The target was rat C-C motif chemokine 20: SNFDCCLTYTKNVYHHARNFVGFTTQMADEACDINAIIFHLKSKRSVCADPKQIWVKRILHLLSLRTKKM

The starting binder was an antibody Fv: VH: QVQLVQSGAEVKKPGASVKVSCKAFGYTSDDYLSHWVRQAPGQGLEWVGWIIIGKGSTRYAQKFQGRVTMTRDTSISTAYMELSRLRSDDTAVYYCARKNVTEHGGEISWGQGTMVTVSS VL: DIQMTQSPSSVSASVGDRVTIACQASQYSSKSLNWYQQRPGKAPQLLIYAADVLESGVPSRFSGSGSGTDFTLTINSLQPEDFATYYCQQSYRSLLTFGGGTKLEIK

Computed backbone of the complex, before any changes:
């Protein structure tokens, strides 16, 4: 995966998954200092998000539903 | 597109300090990371450190710890690197390089470089 | 304190040649290794990130491989614009370290 570490989290809150195409998980370990969800957008941007935030968990759930339909 | 414009060349004597600026144009973002990288004439690239513009948090390479200070002015989208107690082996081109700290991926914008010459 | 050893320090090659450049980290590294191209008088430009992913706009003749401590940049079928200096760079726990560079010269 693409790996330069997230150092902090976005302050934005996203309410729907329309622009998100997937995600990657960053675990705090020897390479990176924090846990993060890295959301991949249709715009080719990737956004660092806090796994503990409710909106993050909601988006992850919505993305899982897309994968099941495929 | 983001453009990074650095301050002009500096000539300094040993023992002095230099402060290089790096101004960003093209978009506003509260959270981005400014790397500083230097290159002595005919030599390779050497990382100096970074500053997170929104937070002011810094990290310096061990070699520069105690001699470098990185600051910023968010109102004019500018990052600064100050290097003190200059020596002749600090002569180099100093680059800033910007990466959005809340985005993941390889998009990096580089400044044009600032030549700092330290000579007696 | 990660050290990056890059080899060779210089290479003489012709247009159309295949060139391989190696980079070795002193400690284990995941795929957090980048490759940069720098033309004379210019700022470095990112070619490859995460060891093997091409940056947008980079020709497919460039490829990267490796993980752990050993990484390779390969340039297939050299073009005139590829004669430059190449640097590996590791990002580990937010620290950056560059290799010593490889100057690729026309034969």
């Amino acid at each position: 995966s693409n790996f330069d570490c997230c150092l902090t989290y976005t302050k934005n809150v996203y309410h729907h998954a329309r622009n998100f195409v997937g995600f990657t998980t960053q675990m705090a370990d020897e390479a990176c200092d924090i846990n993060a969800i890295i959301f991949h957008l249709k715009s080719k941007r990737s956004v660092c998000a806090d796994p503990k935030q409710i909106w993050v968990k909601r988006i992850l759930h919505l993305l899982s539903l897309r994968t099941k339909k495929m | 597109q983001v453009q990074l414009v650095q301050s002009g060349a500096e000539v300094k004597k040993p023992g002095a300090s230099v402060k290089v600026s790096c101004k960003a144009f093209g978009y506003t973002s509260d959270d981005y990371l400014s790397h500083w990288v230097r290159q002595a004439p005919g030599q390779g690239l050497e990382w100096v450190g970074w500053i997170i513009i929104g937070k002011g948090s810094t990290r310096y390479a061990q070699k520069f710890q105690g001699r470098v200070t990185m600051t910023r002015d968010t109102s004019i989208s500018t990052a600064y690197m100050e290097l003190s107690r200059l020596r002749s082996d600090d002569t180099a081109v100093y680059y800033c390089a910007r990466k959005n700290v809340t985005e993941h991926g390889g998009e990096i914008s580089w400044g044009q470089g600032t030549m700092v010459t330290v000579s007696s | 304190d990660i050290q990056m050893t890059q080899s060779p320090s210089s290479v003489s090659a012709s247009v159309g040649d295949r060139v391989t450049i190696a980079c070795q980290a002193s400690q284990y590294s995941s795929k957090s290794l980048n490759w940069y191209q720098q033309r004379p008088g210019k700022a470095p430009q990112l070619l490859i990130y995460a060891a093997d992913v091409l940056e947008s706009g980079v020709p497919s003749r460039f490829s990267g491989s490796g993980s752990g401590t050993d990484f390779t940049l390969t340039i297939n079928s050299l073009q005139p614009e590829d004669f430059a200096t190449y640097y590996c760079q590791q990002s580990y726990r937010s620290l950056l370290t560059f290799g010593g560079g490889t100057k690729l010269e026309i034969k």

The site spanned the target's N-terminal loop, a loop around E30 and a strand running through R45 and C48. Heavy-chain T102 and H104, in CDR-H3, paired backbone to backbone with that strand, while heavy-chain E103 formed a salt bridge with target R45. Heavy-chain K99 and light-chain S91 held target D4, heavy-chain I52 and V101 lay against target L7, and light-chain R93 reached target E30 and A31.

Numbering is sequential along each chain. All structures and outcomes here are model predictions, untested by experiment. Each variant was compared with the baseline, the best design up to that point.

In the light-chain Y92K variant, the predicted interaction with the target was preserved. The CDR-L3 tyrosine had no steady partner, whereas lysine rested on target A31, and heavy-chain R59 gained a salt bridge with target D33. These additions brought no clear advantage, and Y92 stayed.

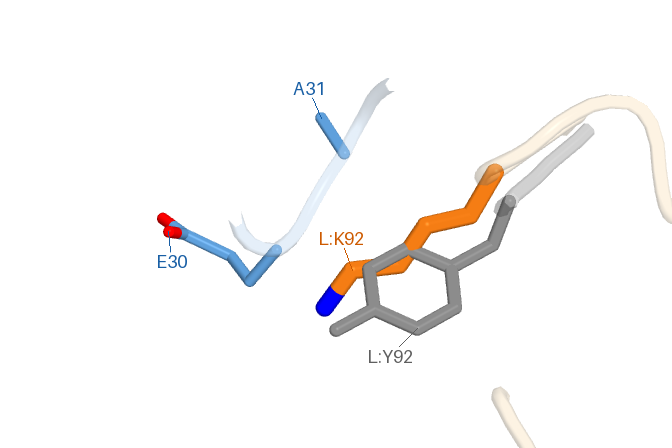
Light-chain Y92K, with the old side chain in gray, the new one in orange, and target E30 and A31 in blue. Each close-up shows one of several predicted models, with close polar atoms joined by dashes; the description keeps to bonds found in a majority of the models.

Heavy-chain E103S with light-chain A50H and S91R was flagged for a possible loss of predicted affinity. No reliable pose emerged. Removing the charge paired with target R45 or crowding target D4 could have been responsible, but the changes were not separated here.

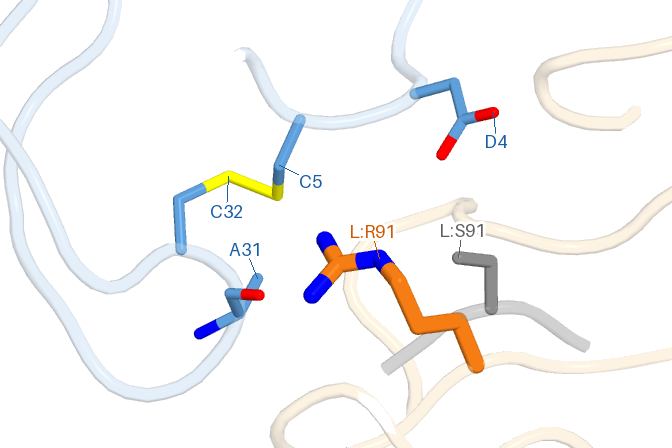
Light-chain S91R, overlaid on the earlier pose, with target D4, C5, A31 and C32.

The light-chain Y49F variant brought no gain and no loss in modelled binding. This framework tyrosine had made no consistent contact, and phenylalanine only grazed target K44. The hydroxyl seemed to matter little in this setting, and the baseline stood.

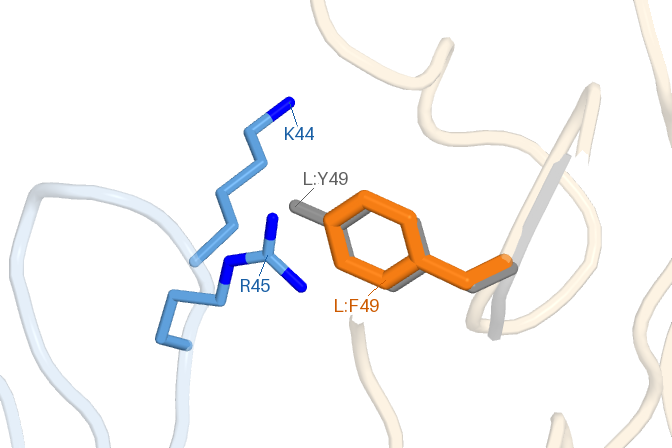
Light-chain Y49F near target K44 and R45, with the old binder overlaid on the new pose.

Heavy-chain L33P with light-chain A50L and R93H was predicted to make the binder inferior to the baseline. The complex could not be placed with confidence. Histidine may have been too short to replace arginine at target E30 and A31, or proline may have distorted CDR-H1 beside target L7.

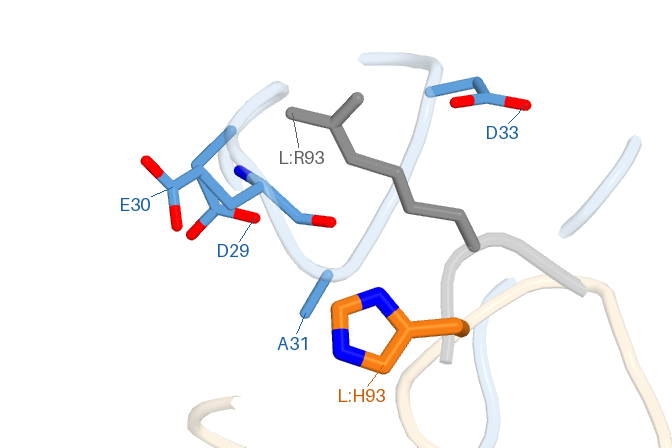
Light-chain R93H, overlaid on the earlier pose, with target D29, E30, A31 and D33.

In the variant combining heavy-chain D31S and H104N with light-chain R93H, the computed interaction was weakened, and the pose was uncertain. Heavy-chain D31 had only brushed target K11, but H104 had nestled among target F3, D4, C6 and I38. Losing that ring was a plausible cost, as was losing the light-chain arginine.

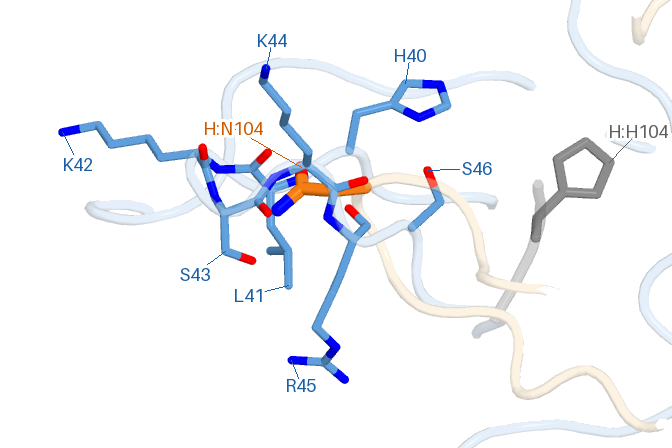
Heavy-chain H104N, overlaid on the earlier pose, with target H40 through S46.

Heavy-chain T102I was flagged as possibly neutral for predicted affinity and was not retained. Isoleucine gave up packing against target Y9 but kept the contact with T10 and the backbone hydrogen bond to C48. Main-chain pairing can survive many side-chain swaps, which may explain the tolerance.

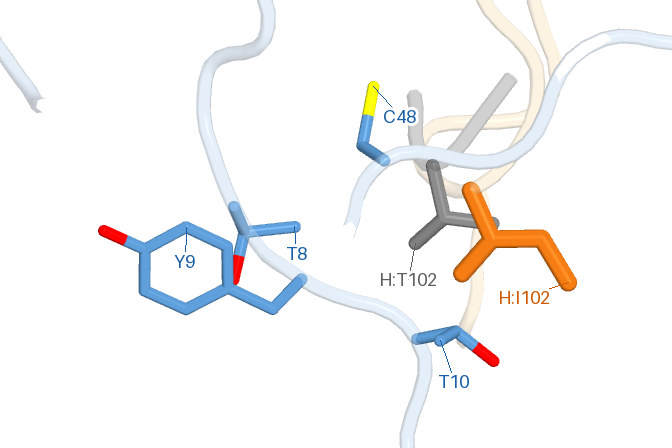
Heavy-chain T102I with target T8, Y9, T10 and C48.

Heavy-chain T102Y with light-chain S30K and R93K gave neither gain nor loss in expected binding. Tyrosine spread across target Y9, T10 and K11 and kept the backbone bond to C48. Light-chain K93 reproduced arginine's contacts, while K30 found no steady partner. The pose shifted, and target D4 traded its salt bridge with heavy-chain K99 for a hydrogen bond from light-chain S32. The baseline was unchanged.

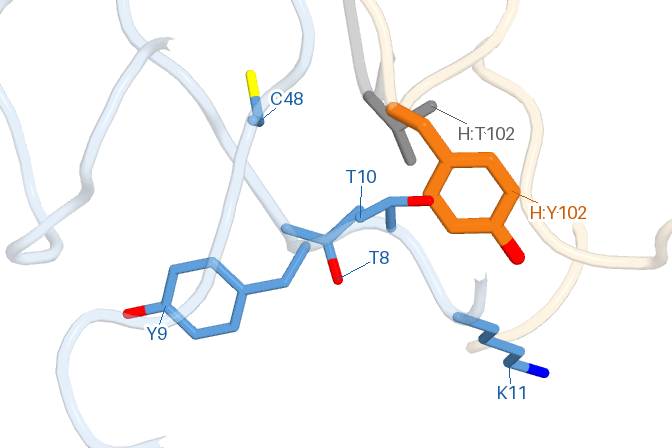
Heavy-chain T102Y with target T8 through K11 and C48.

Heavy-chain T102P with light-chain S30G and R93N left the binder below the baseline in predicted binding, without a dependable pose. Unlike threonine, isoleucine and tyrosine, proline lacks a backbone NH and restricts the chain, so it may have upset the pairing with target C48. The shorter side chain at light-chain 93 could also have contributed.

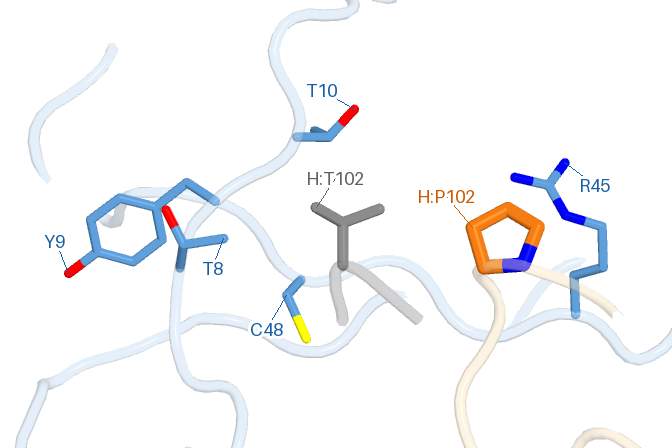
Heavy-chain T102P, overlaid on the earlier pose, with target T8 through T10, R45 and C48.

With heavy-chain E103K and light-chain S91Y and R93Y, the modelled interaction was weakened. The new contacts could not be assigned. Judging from the old pose, lysine would have faced the like charge of target R45, and the tyrosines would have added aromatic bulk near target D4 and E30.

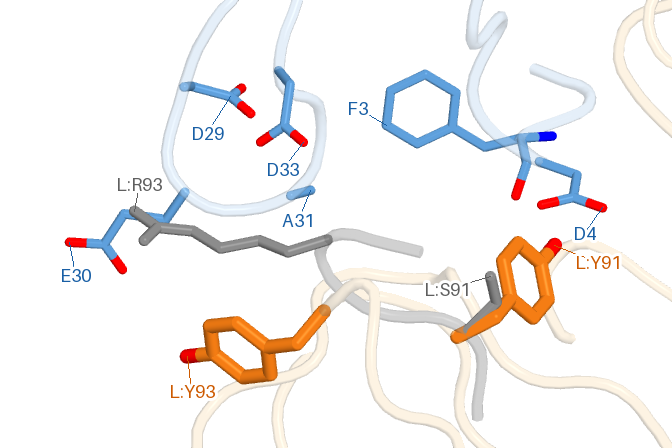
Light-chain R93Y and S91Y, overlaid on the earlier pose, with target F3, D4, D29, E30, A31 and D33.

Heavy-chain I52L was flagged for a possible gain in predicted affinity and became the baseline. In CDR-H2, leucine touched target L7 less than isoleucine had. Elsewhere, light-chain Y49 packed against target R45, light-chain E55 formed a salt bridge with it, and heavy-chain H104 exchanged contact with target I38 for C48. Moving the side-chain branch may have let the wider interface settle more favorably.

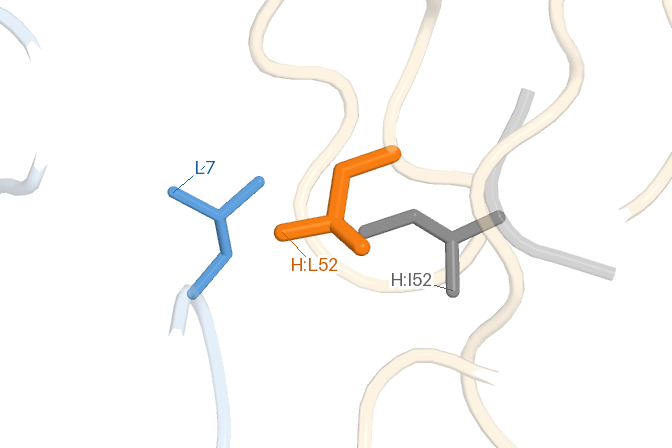
Heavy-chain I52L with target L7.

The heavy-chain V101A variant was a keeper, predicted to bind far better, and the change joined I52L in the baseline. Valine had pressed against target T8, whereas alanine only skimmed T8 and C48. Heavy-chain L52 now reached target T8, heavy-chain H104 returned to target I38, and light-chain S32 bonded to target D4, although light-chain contacts with target K44 and R45 were lost. Trimming the branched side chain probably relieved crowding beside CDR-H3.

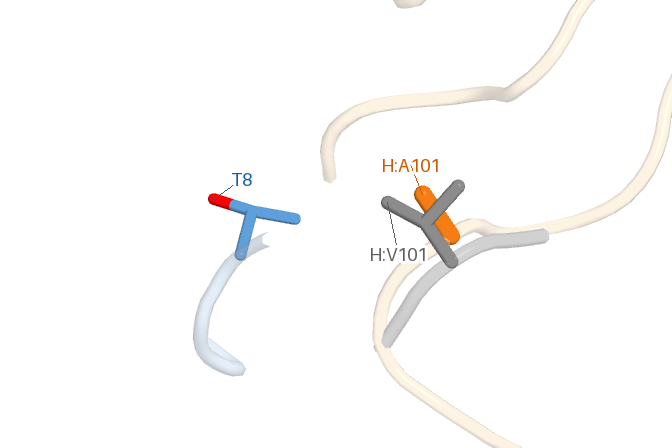
Heavy-chain V101A with target T8.

Light-chain S91R, this time alone, made the binder far inferior to the baseline in computed binding. Arginine replaced serine's hydrogen bond to target D4 with a salt bridge and also bonded to the backbone of target C5. However, heavy-chain L52 lost target L7, and light-chain S32 and R93 lost target D4 and D29, respectively. The charge was complementary, but the bulk apparently disrupted the surrounding fit.

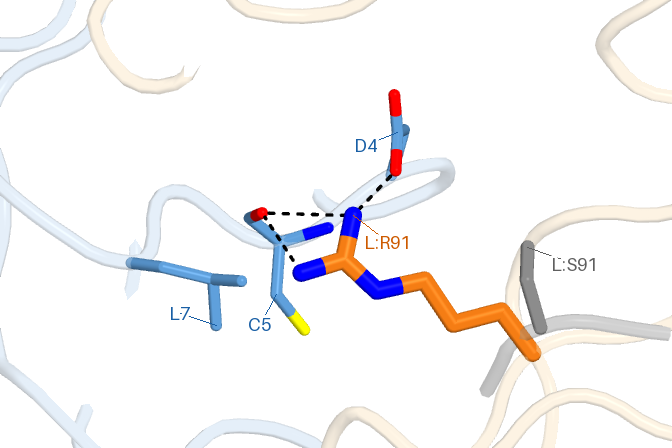
Light-chain S91R near target D4, C5 and L7, with the old binder overlaid on the new pose.

In the heavy-chain A101S variant, the predicted interaction was preserved, and alanine stayed. Serine turned a light touch on target T8 into hydrogen bonding. Contacts with target K11 and N2 appeared elsewhere, while light-chain S32 released target D4. Since serine matched alanine and valine trailed it, small size seemed more important here than polarity.

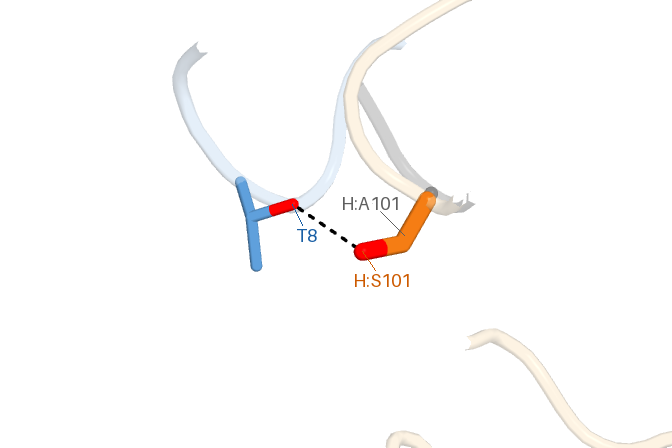
Heavy-chain A101S with target T8.

Light-chain R93N was flagged for a possible loss of computed affinity. In this baseline, arginine formed a salt bridge with target D29 and lay against A31 and C32. Asparagine made only a backbone hydrogen bond to target D4, and heavy-chain L52 lost its packing on target L7 and T8. New heavy-chain contacts with target T8 and T10 did not appear to compensate. Together with the earlier tolerance of lysine, this suggested that the acidic loop favored a long, positive side chain.

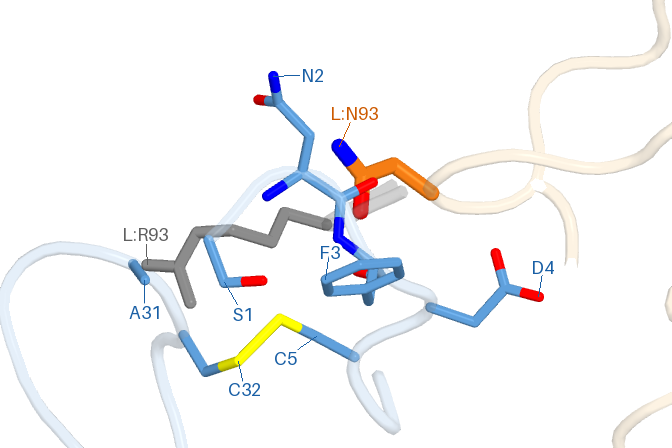
Light-chain R93N with target S1 through C5, A31 and C32.

The light-chain Y28V, K31D and S32L variant was predicted to bind better and was kept as the baseline. Within CDR-L1, position 28 still had no steady contact, aspartate touched target N2 less than lysine had, and leucine packed against target D4 in place of serine's hydrogen bond. Light-chain Y49 engaged target S43 and R45, and light-chain A50 met target K44, though heavy-chain H104 left target I38. No single change could be credited.

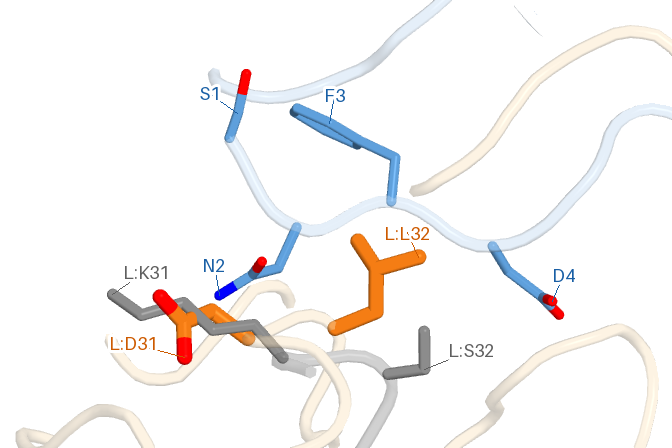
Light-chain S32L and K31D with target S1, N2, F3 and D4.

Light-chain D31R was expected to make the binder inferior to the baseline. Arginine made fuller contact with target N2 but brought positive charge close to target K44. Heavy-chain H104 lost its bond to the target C5 backbone, and light-chain R93 lost its salt bridge with target D29. Repulsion was a likely cause, consistent with the earlier gain when lysine left this position.

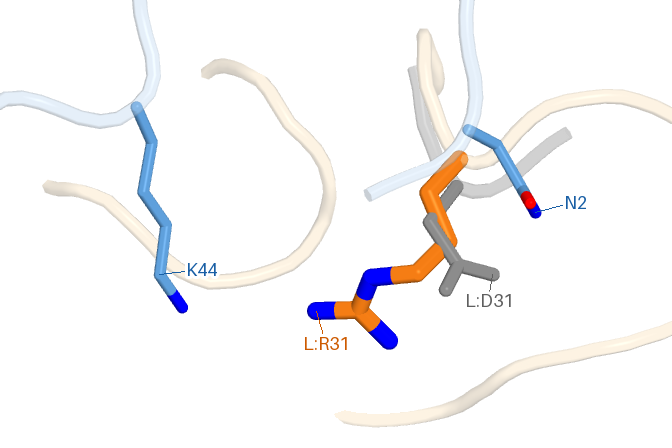
Light-chain D31R with target N2 and K44.

In the light-chain L32K variant, the modelled interaction was preserved. Lysine gave up leucine's packing on target D4 and only brushed N2 and K44, suggesting that this packing was dispensable. Leucine remained in place.

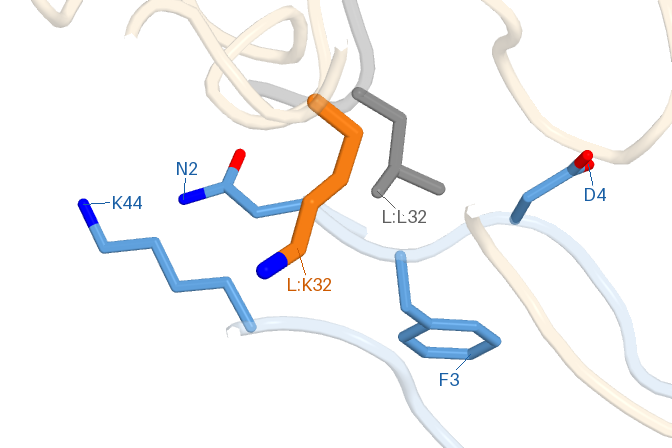
Light-chain L32K with target N2, F3, D4 and K44.

The best design overall, predicted to bind far better than the start, carried heavy-chain I52L and V101A with light-chain Y28V, K31D and S32L: VH: QVQLVQSGAEVKKPGASVKVSCKAFGYTSDDYLSHWVRQAPGQGLEWVGWILIGKGSTRYAQKFQGRVTMTRDTSISTAYMELSRLRSDDTAVYYCARKNATEHGGEISWGQGTMVTVSS VL: DIQMTQSPSSVSASVGDRVTIACQASQVSSDLLNWYQQRPGKAPQLLIYAADVLESGVPSRFSGSGSGTDFTLTINSLQPEDFATYYCQQSYRSLLTFGGGTKLEIK

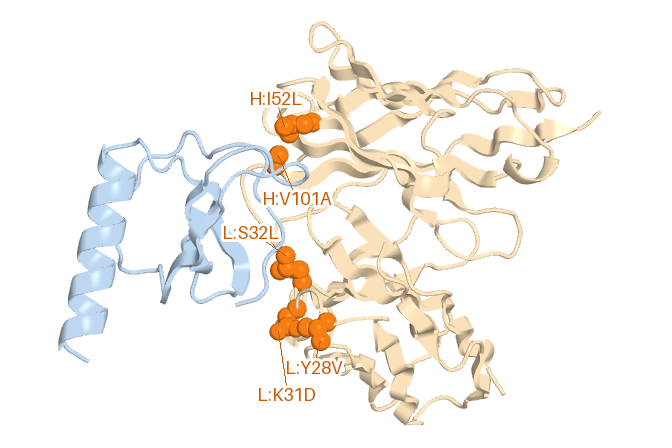
The final complex, with the target in pale blue, the binder in pale orange and side chains that differ from the start as orange spheres.

In this confidently modelled interface, heavy-chain T102 and H104 paired with the backbone of target C48 and S46. Heavy-chain L33, W50 and L52 gave target L7 a hydrophobic surround, while light-chain Y49, A50, D52 and V53 met the basic K44 and R45 stretch of the target.

The predictions favored leucine over isoleucine at heavy-chain 52 and, most strongly, a small residue at heavy-chain 101. Heavy-chain 102 accepted larger side chains that kept its backbone pairing. On the light chain, they favored a small hydrogen-bonding residue at 91, a long positive one at 93 and aspartate over arginine at 31, while 32 was permissive. They argued against bulk at light-chain 91, even with a matching charge, and against positive charge at light-chain 31. Less certainly, because these changes came only in combinations, they discouraged proline at heavy-chain 33 or 102 and the replacement of heavy-chain E103 or H104.